# Designing a minibinder against the bacterial RNA-binding protein Hfq

Target sequence: MAVQHRGALQNSFLNRLRKSRTQTTVHLMNGVRLRGTVAAFDEFCIWLSTSGNQQLVFKHAISTIVPSKPISLGEPGEPEPREPKPESPNA

Starting minibinder: SAEELAREVVAIRVEAELRGYLPIPVVTLSGGRVSYKVSNRNPRYVRRLNRVIDELKRRLSVEEFIRAMMDIARMRDEALEALANQ

Predicted starting complex, target first:
Amino acid sequence: MAVQHRGALQNSFLNRLRKSRTQTTVHLMNGVRLRGTVAAFDEFCIWLSTSGNQQLVFKHAISTIVPSKPISLGEPGEPEPREPKPESPNA
Amino acid sequence: SAEELAREVVAIRVEAELRGYLPIPVVTLSGGRVSYKVSNRNPRYVRRLNRVIDELKRRLSVEEFIRAMMDIARMRDEALEALANQ
Repeated sequence: MAVQHRGALQNSFLNRLRKSRTQTTVHLMNGVRLRGTVAAFDEFCIWLSTSGNQQLVFKHAISTIVPSKPISLGEPGEPEPREPKPESPNA
Repeated sequence: SAEELAREVVAIRVEAELRGYLPIPVVTLSGGRVSYKVSNRNPRYVRRLNRVIDELKRRLSVEEFIRAMMDIARMRDEALEALANQ
């Protein structure tokens, strides 16, 4: 019955990055940095969407995940994010 | 078989990690084509991994290859948990 949810905060964090499309820097254990938005994830992997590419990144190879701006975690009664409707400036 | 090749990738990865050489693969999808790169300070592990992963890529469709690489991540975690419990 009892399930260990060691990744419950991690899942909430990743899901918010995915929903908000927050630009995120993923630091790999060898010092490589990958930048993009979280498109999807599961228990073992993160799918990053980058400029023109998608990259599959293995969680065990990640040192840290740094969002470009702060996000809030797991608040009760979490409001649904409003979809921003940016104007399309043609310049 | 693809399952045997995936197990071989896991075995090479586990060996490398236990010796302090964490291999770091990144799989990239661009325009419906898949590629990968493995980084490691020990070039023998890069060569061994590339040999097996290249064969997986040859045998599998793009979607199947991506699934195999995700399965390898799970299988690697399970193998390391099993060793930690010995």

Every structure and every effect on binding described here is computed by a predictive model, and none has been measured.

## I24T

What happens when I24, in the binder's first strand, trades its contacts with target M29, N30 and A61 for whatever a threonine can offer?

The design ranks far worse than the starting sequence, which remains the reference, meaning the best design so far. The model can no longer place the binder with confidence. Threonine is smaller and carries a hydroxyl, so it probably makes a poor substitute for a hydrocarbon side chain here.

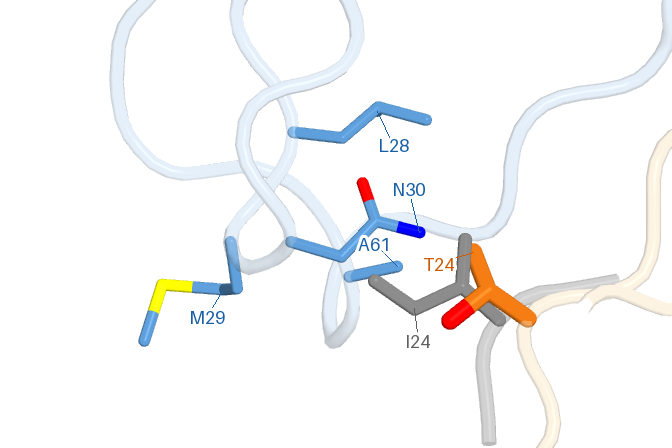
I24T near target L28, M29, N30 and A61, with the old side chain gray, the new one orange and target residues blue. Throughout, dashed lines are the polar contacts of just the one model drawn; only those that persist from model to model count as bonds in the text.

## V26A+S30D

Further along that strand, V26 rests against target L34 and Q55, and S30 hydrogen-bonds to target N53. How do alanine and aspartate fare in their places?

Together they are predicted to impair binding severely, and no reliable pose emerges. Alanine removes nonpolar surface while aspartate puts a charge on a hydrogen-bonding position, so either could be responsible.

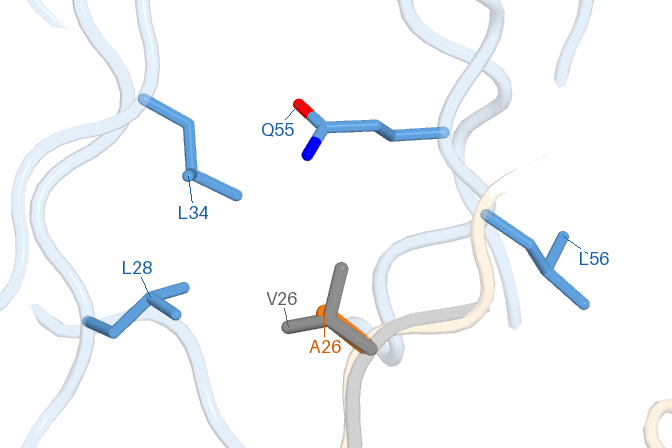
V26A near target L28, L34, Q55 and L56, with the variant laid onto the earlier design's pose.

## L29M+D77N

The binder's L29 pairs backbone to backbone with target Q54, and D77, in its third helix, lies against target F44. What comes of mutating both?

The result is a much poorer predicted binder, again without a trustworthy placement. Methionine is more flexible than leucine and asparagine drops a negative charge, but the two effects cannot be separated.

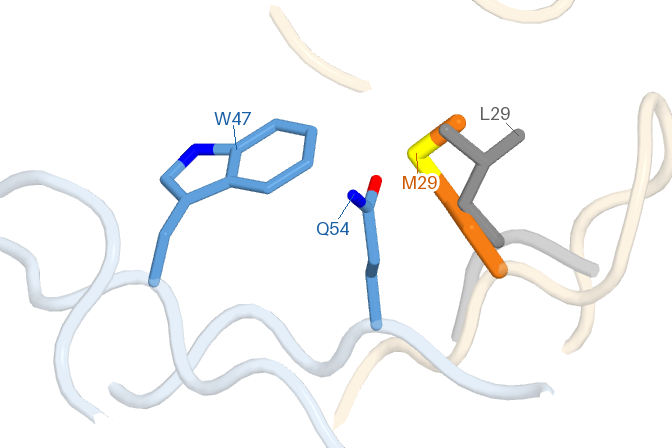
L29M beside target W47 and Q54.

## N40S

Does serine make a difference at N40, a binder loop residue with no stable contact to the target?

The design is far superior by the score and becomes the reference. S40 makes no lasting contact either, so direct interactions do not explain the gain. Serine may favor a loop shape that helps position the binding strand.

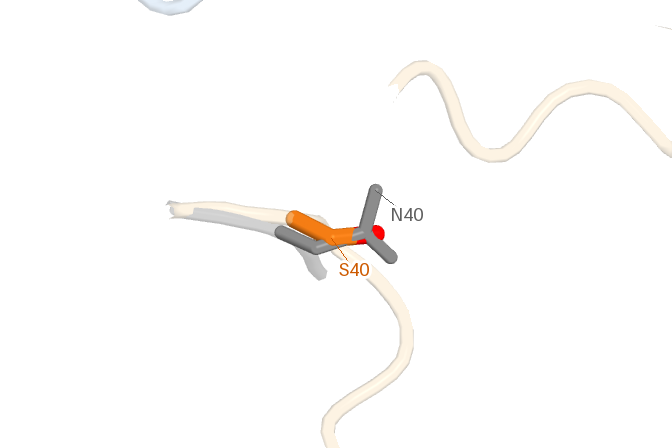
N40S, with the old binder laid onto the new pose and no target residue close enough to draw.

## R76Y

In the binder's third helix, R76 leans on target H60. What does a tyrosine do there?

It is predicted to be harmful and is not kept. Y76 still meets H60, and the binder gains contacts from R13 to target F58 and from I24 to target L28, but its M69 leaves F58. The large, rigid ring may shift how the helix sits.

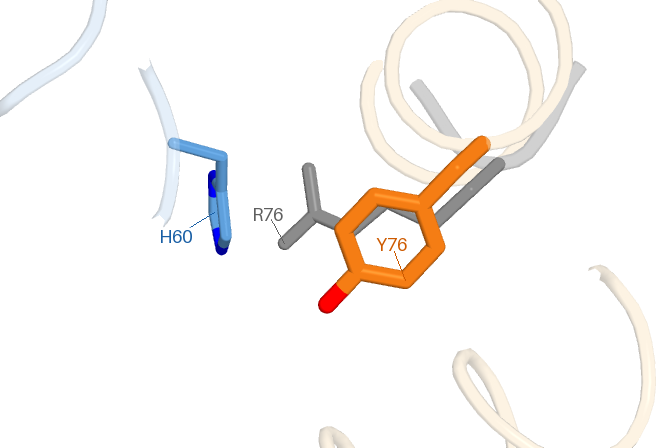
R76Y beside target H60.

## L22M+S39M

The binder's loop residue L22 touches target M29, while S39, in its second strand, only grazes target N30. How does a design with methionine at both rank?

It ranks far worse than the reference. M22 keeps the contact with M29 and M39 reaches target V32, yet binder I24 loses M29 and binder D77 loses target F44. The longer side chains may push the binder out of its seat, though neither can be blamed individually.

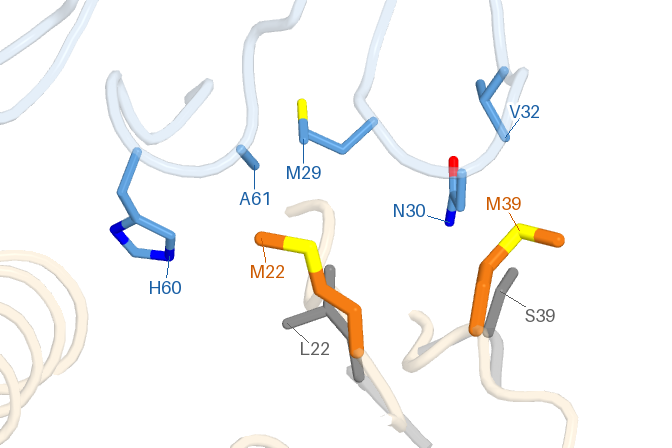
L22M+S39M among target M29, N30, V32, H60 and A61.

## L22P

What if L22, the binder's loop contact with target M29, becomes proline?

The mutation is predicted to be harmless but no help, so leucine stays. P22 has no consistent partner, and binder M69 loses target F58. Meanwhile binder I24 picks up target L28, and binder S39 hydrogen-bonds to target N30. The leucine's contact appears dispensable, or is offset by these gains.

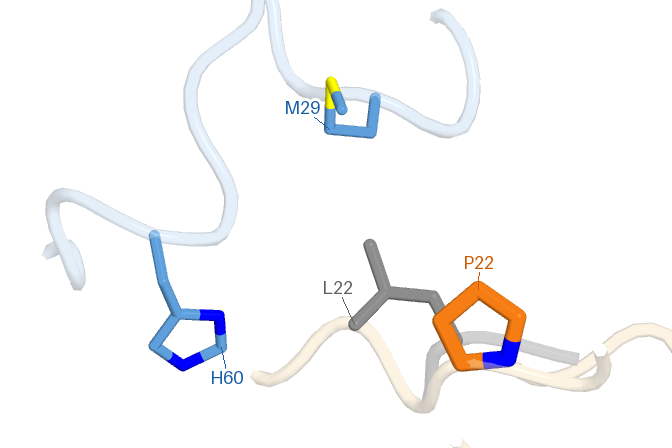
L22P near target M29 and H60.

## P25I

P25 sits in the binder's first strand against target F58. How does isoleucine compare?

This design is a better predicted binder and takes over as the reference, with N40S retained. I25 also lies on F58, and the neighboring I24 adds target L28. Isoleucine favors strand geometry and restores the backbone NH that proline lacks, so a more regular strand is a plausible reason.

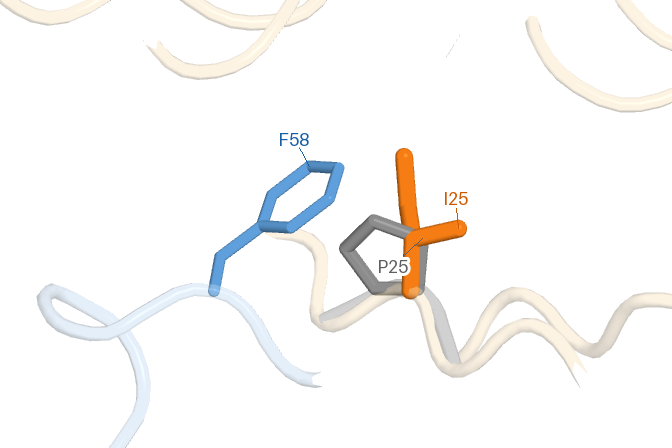
P25I beside target F58.

## E17L+A73M

E17, in the binder's first helix, just brushes target H60, and A73, in the third, sits against target F58. What follows from making both larger and more hydrophobic?

The pair is predicted to be very harmful. L17 finds no steady partner, M73 spreads across target F44, F58 and H60, and binder L22 loses target M29. Methionine may wedge the surfaces apart despite its extra contacts, although losing the glutamate could also matter.

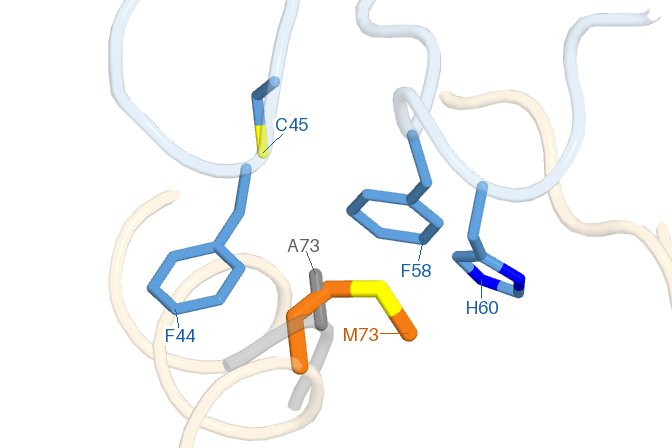
A73M among target F44, C45, F58 and H60.

## A73W

What is the effect of tryptophan alone in place of A73, the binder's small contact with target F58?

The design is far inferior by the score. W73 touches target C45, L56 and F58, and binder L22 gains target H60. However, binder M70 loses C45, and the hydrogen bond from binder R13 to H60 disappears. Alanine probably lets the helix lie close to the target, whereas a bulky ring displaces its neighbors.

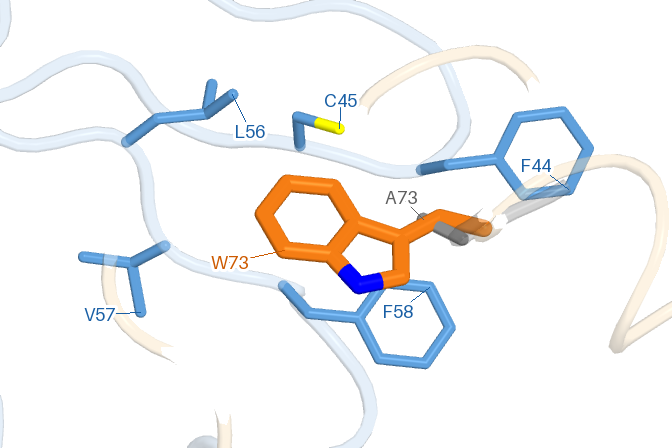
A73W among target F44, C45, L56, V57 and F58.

## V26A+A73V

Binder V26 contacts target L34 and Q55, and binder A73 contacts target F58. What happens when the two swap residue types?

The design ranks far worse and has no dependable pose. Branched valine is less suited to a helix and may crowd position 73, while alanine may leave a gap at 26. Both designs containing V26A lose their pose, which casts suspicion on that mutation without isolating it.

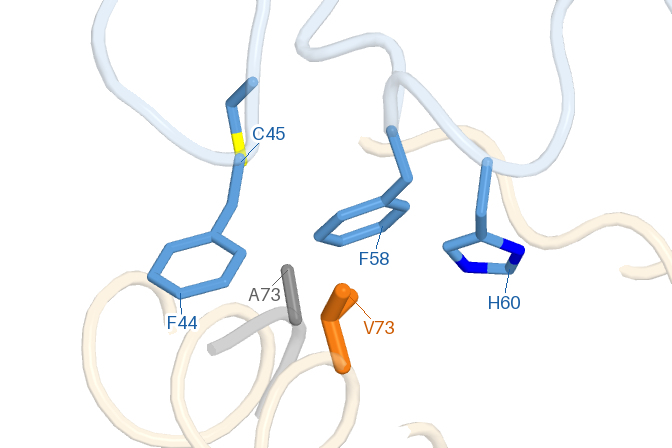
A73V near target F44, C45, F58 and H60.

## R13M+Y36F

R13, in the binder's first helix, hydrogen-bonds to target H60, while Y36, in its second strand, has no regular target contact. How does the design fare with less polar residues at both?

The pair is predicted to improve binding, and both join N40S and P25I in the new reference. M13 gives up the hydrogen bond and settles on target F58, whose aromatic ring suits a flexible, nonpolar partner. F36 still makes no steady contact. Methionine offers the more visible explanation, but phenylalanine could help the binder's own fold, so the credit stays with the pair.

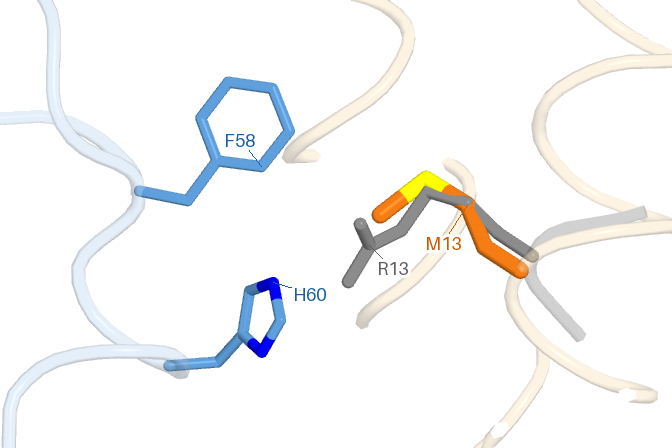
R13M beside target F58 and H60.

## S39G

Binder S39 makes only a glancing contact with target N30. What does removing its side chain do?

The design ranks about level with the reference, which keeps its serine. G39 has no persistent target contact, suggesting that the serine contributes little to predicted binding.

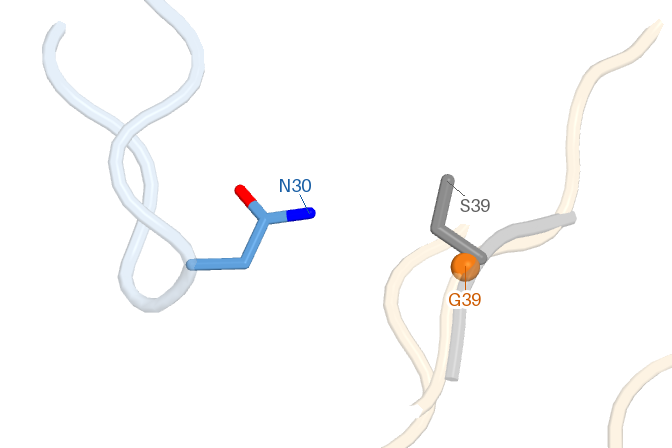
S39G near target N30.

## R76H

How does histidine serve in place of R76, the binder's third-helix contact with target H60?

Predicted binding is essentially unchanged, and arginine is retained. H76 stays against H60, binder E17 now touches and hydrogen-bonds to that residue, and binder V26 gains target V57. Arginine's charge therefore seems unnecessary. Tyrosine's poorer showing may reflect its larger ring, though it was tried on an earlier reference.

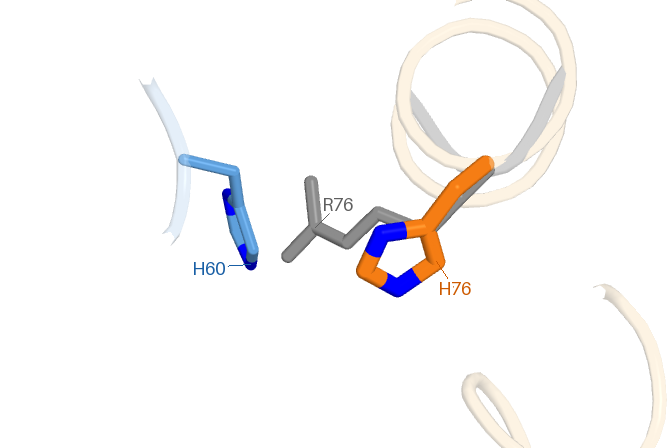
R76H beside target H60, with the old binder laid onto the new pose.

## I24F

Binder I24 now nestles among target L28, M29, N30 and A61. What does an aromatic ring do in that spot?

The two designs are about equal by the score, so the reference stands. F24 touches the same residues, and binder I25 regains a contact with target F58 that seems to come and go. The site apparently accepts a larger hydrophobic group without rewarding it.

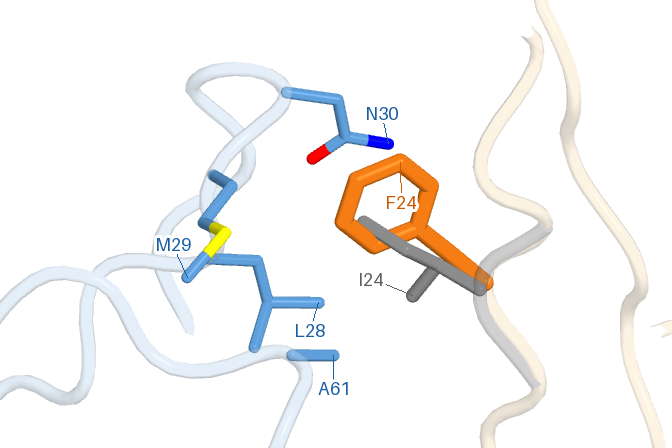
I24F among target L28, M29, N30 and A61, with the old binder laid onto the new pose.

## D77E

Binder D77 lies against target F44. Does lengthening it to glutamate matter?

The mutation is predicted to be neutral and is not carried forward. E77 keeps both the negative charge and the contact with F44, so the exact length seems unimportant. Whether the charge is needed remains open, since D77N was tried only alongside L29M.

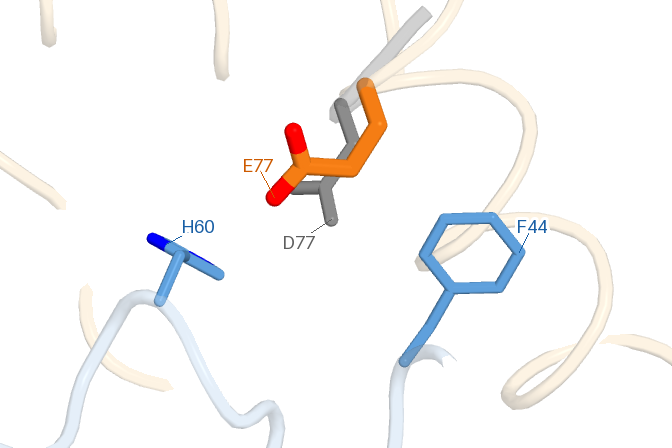
D77E near target F44 and H60.

## I24V

And how does the smaller valine do in place of binder I24, among target L28, M29, N30 and A61?

It ranks about the same, leaving the reference unchanged. V24 loses M29 but holds the others, and binder S39 hydrogen-bonds to N30. Valine is nearly the shape of threonine, which suggests that polarity rather than size is the trouble with I24T. That inference is tentative, because threonine was tried on the starting design, whose pose may be more fragile.

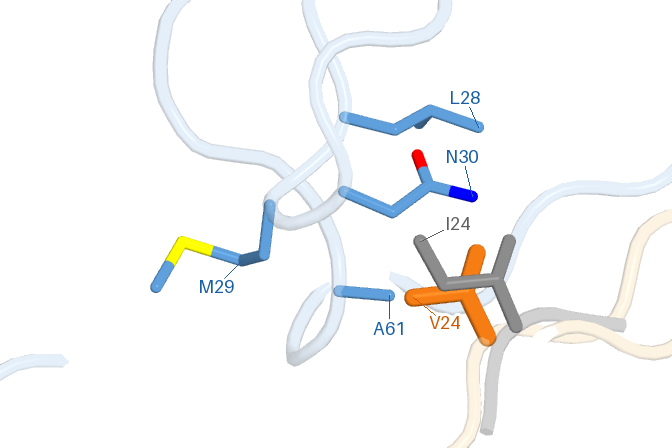
I24V among target L28, M29, N30 and A61.

## What does Hfq want from a binder?

The best design overall carries R13M+P25I+Y36F+N40S. It is a far better predicted binder than the start, and its interface is modelled with confidence.

Final sequence: SAEELAREVVAIMVEAELRGYLPIIVVTLSGGRVSFKVSSRNPRYVRRLNRVIDELKRRLSVEEFIRAMMDIARMRDEALEALANQ

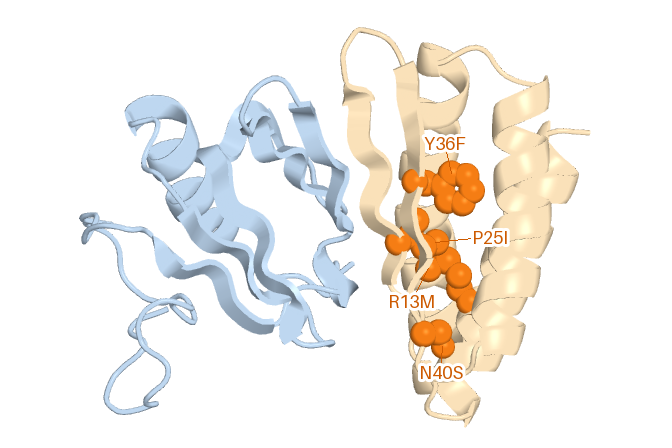
The final complex, with the target pale blue, the binder pale orange and the side chains that differ from the start as orange spheres.

The predictions favor a binder strand that pairs with the target's, through backbone hydrogen bonds from binder V27 to target L56 and from binder L29 to target Q54. Binder V26, T28 and S30 add side-chain contacts with target L34, Q55 and N53. Position 24 appears to need a nonpolar residue, with isoleucine, valine and phenylalanine all serving, and isoleucine is preferred to proline at 25.

Beside the strand, the favored design covers a largely hydrophobic patch. Binder M13, I72 and A73 meet target F58, binder M70 meets target C45 and L56, and binder I66 meets target W47. At the rim, binder R74 and D77 lie on target F44, and binder R76 on target H60. Position 77 accepts either acidic residue, and 76 accepts arginine or histidine. Serine is strongly favored over asparagine at 40, even without a steady target contact.

The predictions argue against threonine at binder position 24, tyrosine at 76 and, less certainly, alanine at 26 or methionine at both 22 and 39. They also favor keeping position 73 small, since every design that enlarges it ranks far worse, even when the new side chain touches more of the target.